The target was a Spore coat protein U domain-containing protein from Enterobacteriaceae.

Target sequence: MAIFTMLLSNKSISTTVQASFKISEHIFNGCQISQKKEIDFGNLSIAELVDKRPVAVGEIDVCCTPGVVIGVTLDGGKAASNNQRNMQTPDHKLLSYDIFFDPAYTLLWPPNLNHEYSEATSEPIAIPLYARLDTHNSIPKTGNYQDVINVTVKY

Starting nanobody: EVQLVESGGGLVQPGGSLTLSCAASGFDFSISSMAWYRQAPGKKRELVAGIYKDEPPNYADSVKGRFTISRDNAKNSVYLQMNSLRAEDTAVYYCAAVVWDLVLGQWGLYWGQGTLVTVSS

A model of the two together, with the target as the first chain:
């Protein structure tokens, strides 16, 4: 306990993104959603945020009754403004981020856009979530930033 | 209605050049994500180049230095200038956009029909 306290007296800027998915359990045609990997940007220093856009990759698996075409929608999270996703600290400081469909961070996955996938098989559909911080004109205050995104499967 | 129409594909010799065009309508072009993808026979569709808002373009490593994506907001068009073409560039090229659909009042992901580029002697 005391050793922990002394180590914390040497502050560095730390920003943590934790994207938590609240799985909608309205099962239709036997779809199941599992979160395989959380979006976690880890602990970031000011140097990592200046003129950089840190990335993190999450993943969900969707398994549905074979033969259905499914759509997947992500909401804007708890602190969205004008379709911009934000993480927030408990005292409501904001840190913007985006989610993209592709690993080159080119096609935005905005709030409430439905993306259709191939017909389901007995194998899960792995859906990667490519997240990137949007820190280009501001240095965020220190804090523990989090958001919660609801995933909806539609068929 | 959002529409994406590709043109400019064709047969070209190795080392040659082509310009692909994607004419877009039905959305606010200046705030969109737009990209070129390609799919060769028996392969997965892959990113070629993309533009997101006012950020610098992104390119796949296999095309850097040879291909240039550009955007003309006045004509609502995106272009792919392809130079120094190789046989492995043979594919159907697709224009893709994530846009705010003006008619439906919602976001959408749209694909064009594709244009075939064949590189052979």
């Amino acid at each position: 306990m005391a050793i922990f306290t002394m180590l914390l007296s040497n502050k560095s800027i730390s920003t943590t993104v934790q994207a938590s998915f609240k799985i909608s359990e309205h099962i239709f045609n036997g779809c199941q959603i599992s979160q395989k990997k959380e979006i976690d940007f880890g602990n970031l220093s000011i140097a990592e945020l200046v003129d950089k856009r840190p990335v993190a990759v999450g993943e969900i698996d969707v398994c549905c009754t074979p033969g259905v075409v499914i759509g997947v929608t992500l909401d804007g999270g708890k602190a969205a403004s004008n379709n911009q996703r934000n993480m927030q600290t408990p005292d409501h400081k904001l840190l913007s981020y985006d989610i993209f469909f592709d690993p080159a961070y080119t096609l935005l996955w905005p709030p409430n856009l439905n993306h259709e996938y191939s017909e389901a098989t007995s194998e899960p559909i792995a859906i990667p979530l490519y997240a990137r911080l949007d820190t280009h004109n501001s240095i965020p205050k220190t804090g523990n930033y989090q958001d919660v995104i609801n995933v909806t499967v539609k068929y | 209605e959002v529409q994406l129409v590709e043109s400019g594909g064709g047969l070209v010799q190795p080392g040659g050049s082509l310009t692909l065009s994607c004419a877009a309508s039905g959305f606010d072009f200046s705030i969109s994500s737009m990209a070129w993808y390609r799919q060769a026979p028996g392969k997965k569709r892959e990113l070629v180049a993309g533009i997101y808002k006012d950020e610098p373009p992104n390119y796949a490593d296999s095309v850097k230095g040879r291909f240039t994506i550009s955007r003309d907001n006045a004509k609502n068009s995106v272009y792919l200038q392809m130079n120094s073409l190789r046989a492995e560039d043979t594919a159907v090229y697709y224009c893709a956009a994530v846009v705010w659909d003006l008619v439906l009042g919602q976001w959408g992901l749209y694909w064009g029909q594709g244009t075939l580029v064949t590189v052979s002697s």

All structures and binding outcomes here were computed, with no affinity measurements behind them.

The first variant combined Val98Asp and Gly108Phe in the binder's CDR3. Val98 had rested against target Leu107, Leu108 and Pro110, while Gly108 had only grazed target Leu113. Predicted affinity decreased sharply relative to the starting design, which remained the reference (the best design so far). The variant could not be placed reliably on the target. A charge among nonpolar side chains and a large ring in place of glycine were both plausible problems, but their effects could not be separated.

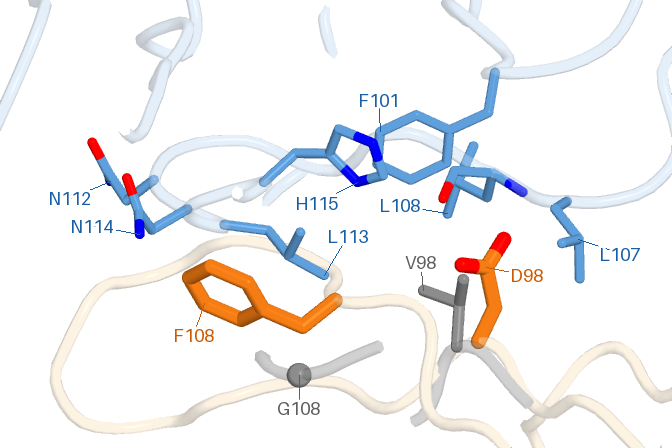
Val98Asp and Gly108Phe overlaid on the reference pose, with old side chains in gray, new ones in orange and target residues, including Leu107, Leu108 and Leu113, in blue. Dashes in these pictures mark polar contacts in a single prediction; a bond that most other predictions lack is treated as absent in the text.

Ser33Phe changed a CDR1 serine that had hydrogen bonded to the backbone of target Thr106 and Leu108 and touched Leu107. This variant scored far below the reference and had no dependable binding pose. Phenylalanine offered no hydroxyl for those bonds and was probably too bulky to sit so near the target's main chain.

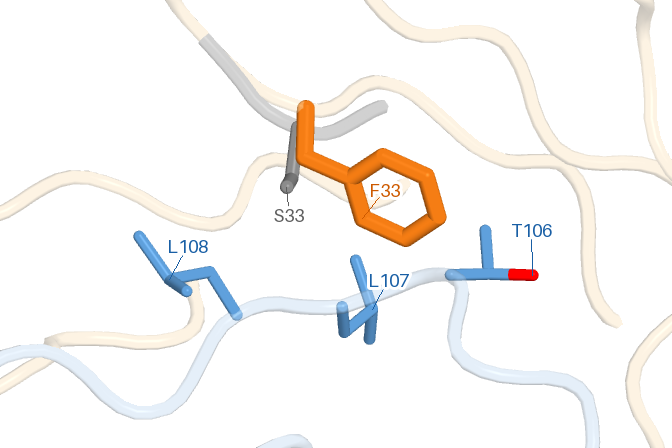
Ser33Phe overlaid on the reference pose beside target Thr106, Leu107 and Leu108.

In CDR2, Gly50Leu added a side chain where glycine had made only marginal contact with target Thr106. The predicted effect was strongly negative. No trustworthy complex emerged, so the cause was uncertain, but there may have been no room for leucine between the nanobody and the target loop.

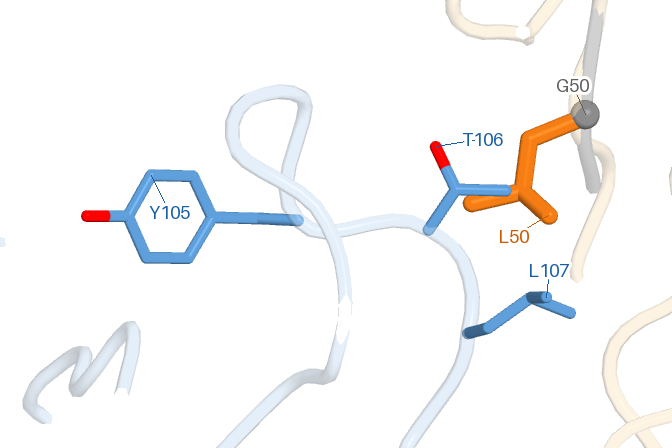
Gly50Leu overlaid on the reference pose near target Tyr105, Thr106 and Leu107.

Ser33Ala removed just the hydroxyl from the serine that had bonded to the backbone of target Thr106 and Leu108. The variant was predicted to bind much more weakly, and its placement was unresolved. Since alanine could hardly have caused crowding, the result suggested that the hydroxyl itself mattered.

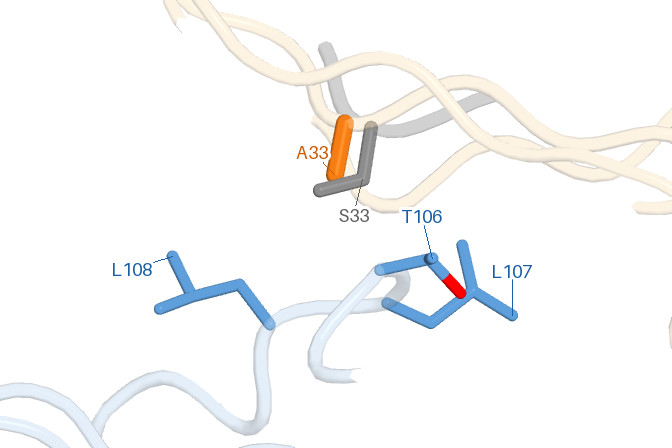
Ser33Ala with target Thr106, Leu107 and Leu108.

Trp107Tyr put a smaller aromatic ring in CDR3, where tryptophan had lain against target Pro110 and Leu113. Predicted affinity decreased, and the tryptophan stayed. Tyrosine kept Pro110 and reached target Asn83 but lost Leu113, while binder Tyr52 picked up target Thr106. The smaller, more polar ring probably covered this nonpolar patch less well.

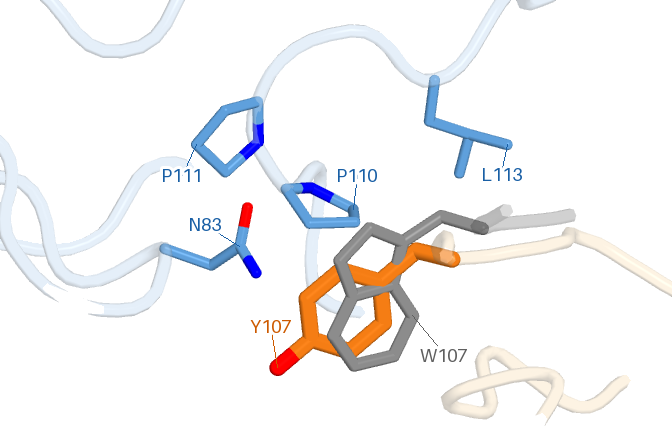
Trp107Tyr with target Asn83, Pro110 and Leu113.

Trp100Tyr made the same exchange at a CDR3 position that had only brushed target Asn83. The variant scored about level with the reference and was not adopted. Tyrosine's contact with Asn83 was just as faint, consistent with a peripheral position where either ring would do.

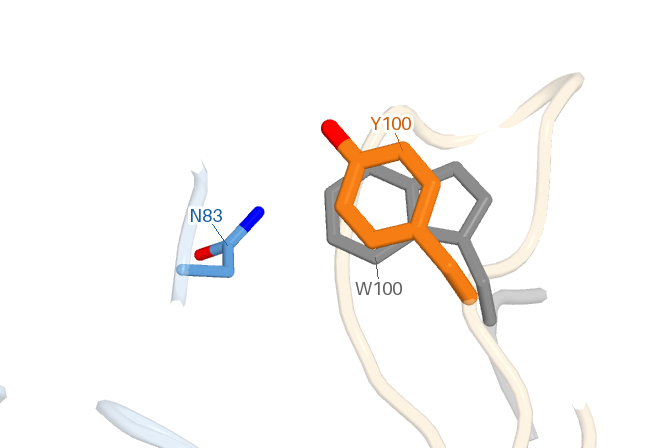
Trp100Tyr beside target Asn83.

Glu55Met replaced a CDR2 glutamate that had formed salt bridges with target Arg53 and Arg132. Predicted affinity increased, and this variant became the reference. Methionine lay against both arginines and target Asp134, although binder Trp107 lost its contact with target Leu113. Exposed salt bridges often repay little of the cost of shedding water, so a flexible, neutral chain along the arginines may have been the better trade. Removing a negative charge near Asp134 may also have helped.

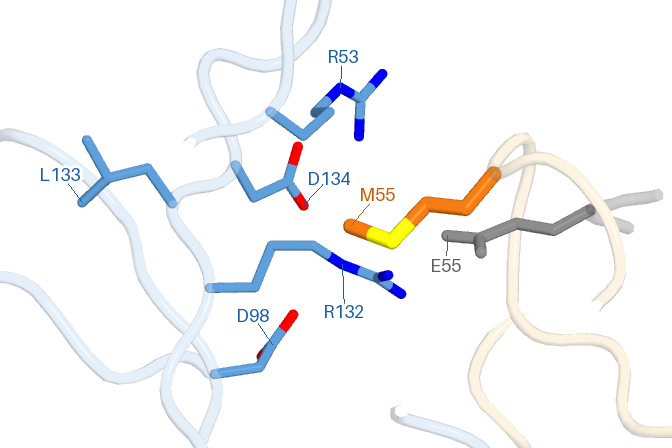
Glu55Met with target Arg53, Arg132 and Asp134.

Next door, Pro56Ser changed a binder proline that had made no consistent contact with the target. The variant scored far below the new reference and was set aside. Ser56 hydrogen bonded to target Arg53, and binder Ala35 and Trp107 gained contacts with target Leu107 and Leu113, respectively. However, binder Met55 came away from Arg53, and binder Ser33 and Val98 both lost their packing against target Leu108. Freeing the backbone may have shifted the fit in a way that was costly with these particular surrounding residues.

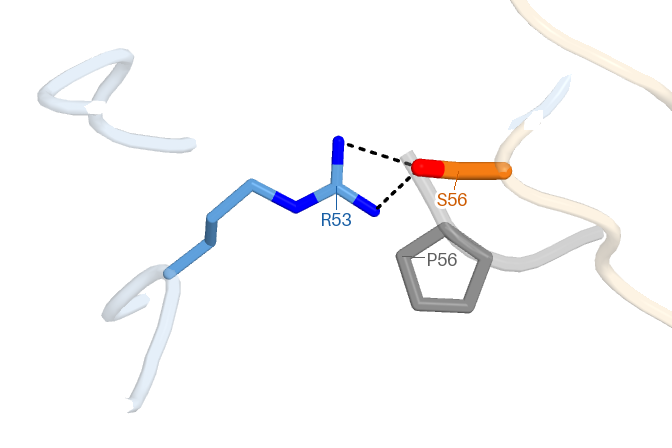
Pro56Ser beside target Arg53.

Tyr52Arg and Asn58Asp were then made together in CDR2. Tyr52 had hydrogen bonded to target Asp98 and leaned on it, Phe100 and Leu108. Asn58 had bonded to the backbone of target Ala104 and Tyr105 and touched Ala104 and Thr106. The pair caused a large decrease in predicted affinity and left no credible pose. Lost aromatic packing or a new carboxylate beside the target backbone could have been responsible, but neither substitution was tested alone.

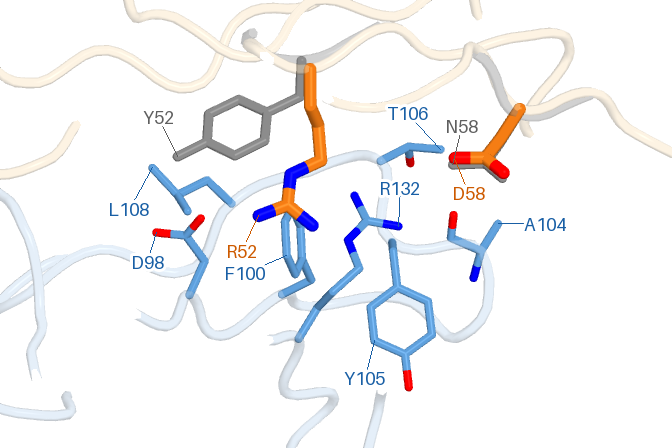
Tyr52Arg and Asn58Asp overlaid on the reference pose with target Asp98, Phe100, Ala104 and Tyr105.

Another variant paired Ser33Arg with Tyr52Arg. In the reference, Ser33 had touched target Leu108 and bonded to its backbone, while Tyr52 had met target Asp98, Phe100 and Leu108. Binding was predicted to be far weaker, again without a reliable complex. Two long, charged side chains probably fitted this snug site poorly. That agreed with the earlier Ser33 results, though the share due to each arginine was unknown.

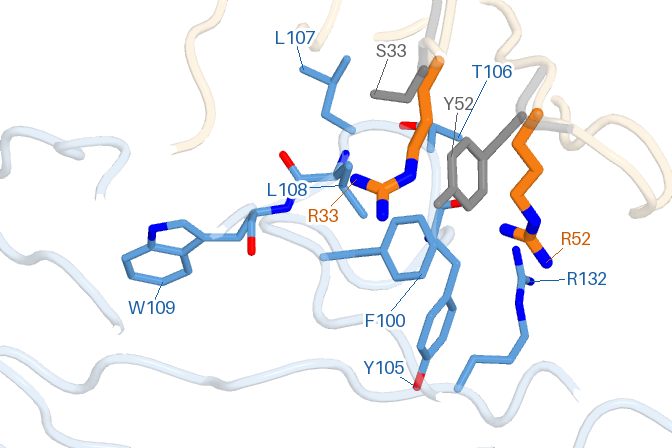
Ser33Arg and Tyr52Arg overlaid on the reference pose with target Phe100, Thr106, Leu107 and Leu108.

Asn58Gly removed the CDR2 side chain that had bonded to the backbone of target Ala104 and Tyr105 and rested on Ala104 and Thr106. The predicted effect was positive, so Gly58 joined Met55 in the reference. Glycine only skimmed Ala104 and Thr106, and binder framework residue Leu47 traded its contact with target Thr106 for one with Asp102. The contacts did not readily explain the gain. Possibly the extra room let the target loop settle more comfortably against the framework.

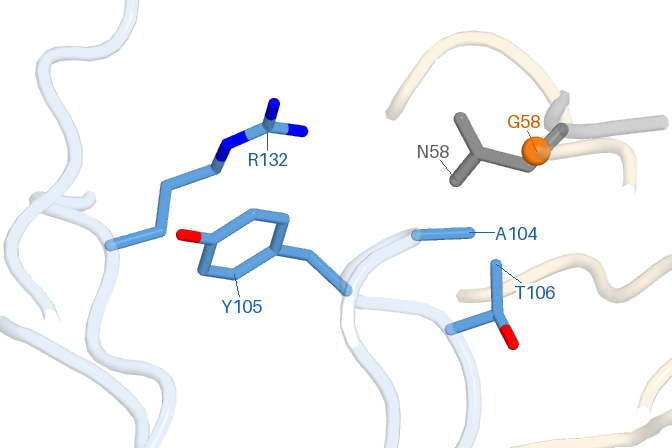
Asn58Gly with target Ala104, Tyr105 and Thr106.

Val98Trp enlarged the CDR3 valine, which by then sat among target Leu107, Leu108, Pro110 and Leu113. Predicted affinity fell steeply, and no convincing binding mode was found. Although tryptophan matched the nonpolar character of the site, it was most likely too large for the space.

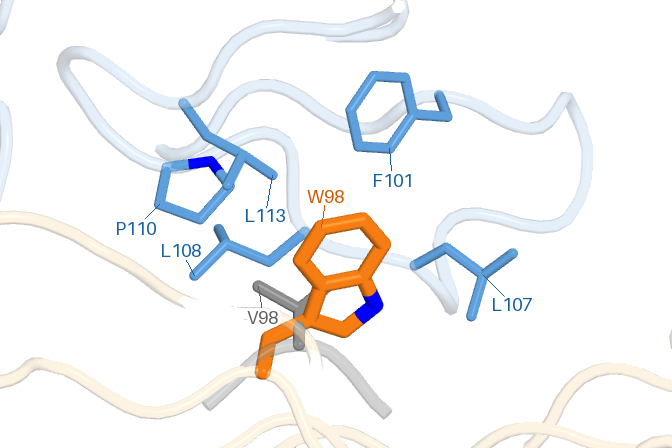
Val98Trp with target Leu107, Leu108, Pro110 and Leu113.

Pro56Ser was next combined with Val98Asn. The CDR2 proline had no lasting target contact, and the CDR3 valine had touched target Leu107, Leu108, Pro110 and Leu113. This variant was predicted to bind more tightly, and both substitutions entered the reference. Ser56 again bonded to target Arg53, while Asn98 stayed against Leu107 and Leu108 and added a hydrogen bond to the Leu108 backbone. Binder Ser33 gave up its own bond to that backbone and its packing against both leucines. Elsewhere, binder Tyr37 bonded to target Asp102, and target Asn83 gained a contact from binder Gln106 and a hydrogen bond from the backbone of binder Trp107.

Asparagine, neutral unlike aspartate and compact unlike tryptophan, may have taken over part of Ser33's role. Still, it could not be given sole credit: Val98Asn was never tried alone, and Pro56Ser had been tried alone only before Gly58 was present.

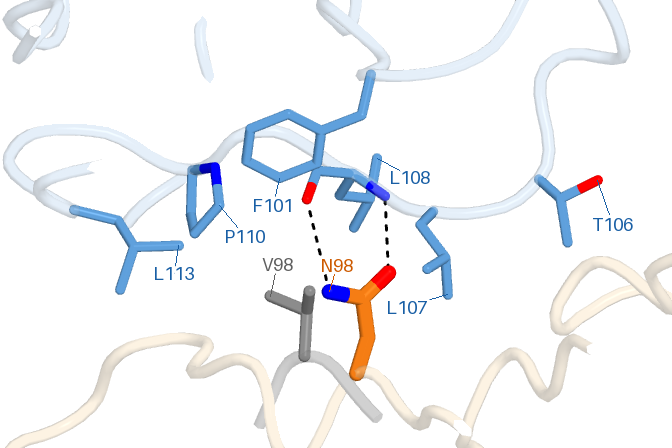
Val98Asn with target Leu107, Leu108, Pro110 and Leu113.

Tyr52Ser removed the CDR2 ring that now lay against target Phe100 and Thr106. The variant scored far below the reference, with no well-defined pose. Serine kept a hydroxyl but lacked tyrosine's reach and flat surface, which suggested that ring packing was important here, in line with both variants carrying Tyr52Arg.

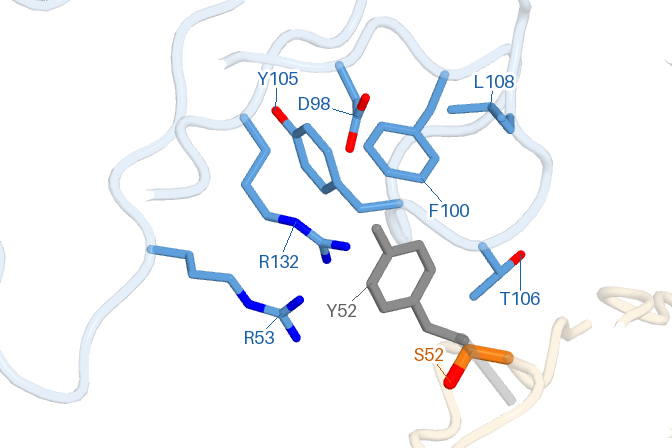
Tyr52Ser with target Asp98, Phe100, Thr106 and Leu108.

Trp107Gln replaced the CDR3 tryptophan that had covered target Leu108 and Pro110 while bonding through its backbone to target Asn83. The predicted effect was large and negative, and the complex could not be modelled with confidence. Glutamine could in principle have kept the backbone bond, so loss of the broad nonpolar ring was the likelier cause. That also fitted the milder decrease with tyrosine.

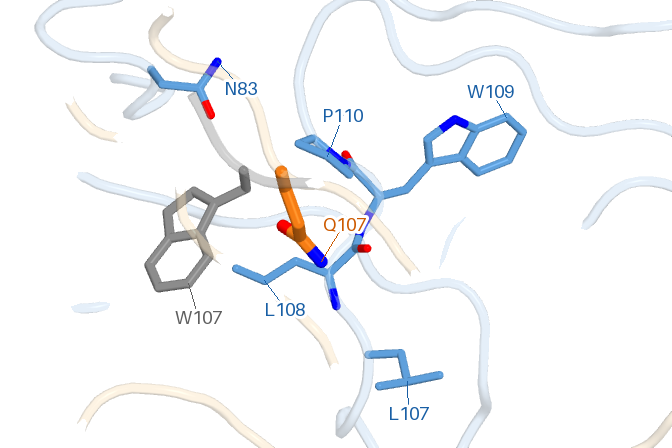
Trp107Gln overlaid on the reference pose with target Asn83, Leu108 and Pro110.

Asp54Val changed a CDR2 aspartate that had formed a salt bridge with target Arg53. Predicted affinity decreased greatly, no reliable pose remained, and the reference was kept. With binder Glu55 already gone, Asp54 may have been an important charge partner for Arg53. A branched valine might also have distorted the CDR2 turn.

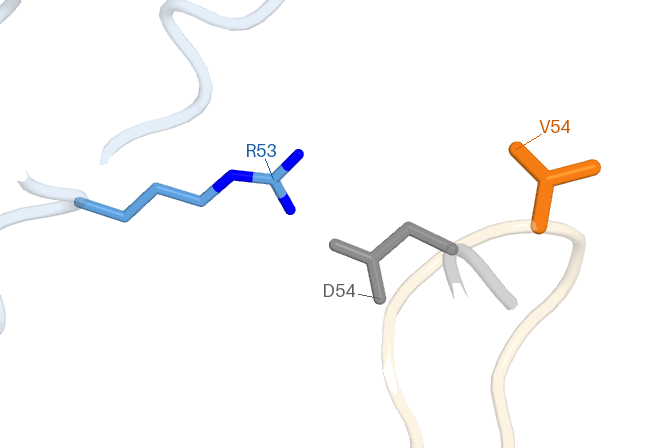
Asp54Val beside target Arg53.

The best design overall carried Glu55Met, Pro56Ser, Asn58Gly and Val98Asn. It scored far above the starting nanobody, and its interface was predicted with confidence.

Final sequence: EVQLVESGGGLVQPGGSLTLSCAASGFDFSISSMAWYRQAPGKKRELVAGIYKDMSPGYADSVKGRFTISRDNAKNSVYLQMNSLRAEDTAVYYCAANVWDLVLGQWGLYWGQGTLVTVSS

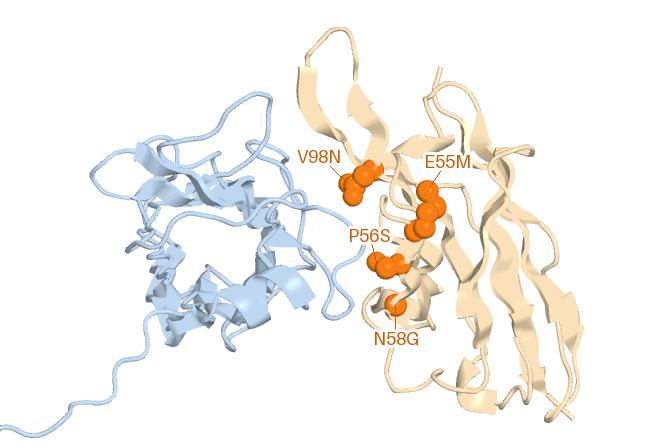
The whole final complex, with the target in pale blue, the binder in pale orange and the side chains that differ from the start as orange spheres.

Taken together, the predictions favored a binder that combined nonpolar packing with hydrogen bonds to the backbone along the target's Phe100 to Leu113 stretch. They preferred aromatic rings at binder positions 52 and 107: tyrosine against target Phe100 and Thr106, and tryptophan over target Leu108 and Pro110. Small, neutral polar residues supplied the bonds, with binder Ser33 reaching the backbone of target Thr106 and binder Asn98 that of Leu108. Binder Ala35, Tyr37 and Leu109 surrounded target Leu107, though they were never varied. Near target Arg53, the favored binder residues were an acidic Asp54 and a neutral Met55, with Ser56 supported only in the company of Gly58 and Asn98. Glycine was preferred at binder positions 50 and 58, while position 100 accepted either ring tested.

On the binder, the predictions argued against bulk at 33, 50 or 98, and against losing the Ser33 hydroxyl, the Asp54 carboxylate or the rings at 52 and 107. New charges at 33, 52, 58 and 98 also fared poorly, although they were tested only in double substitutions.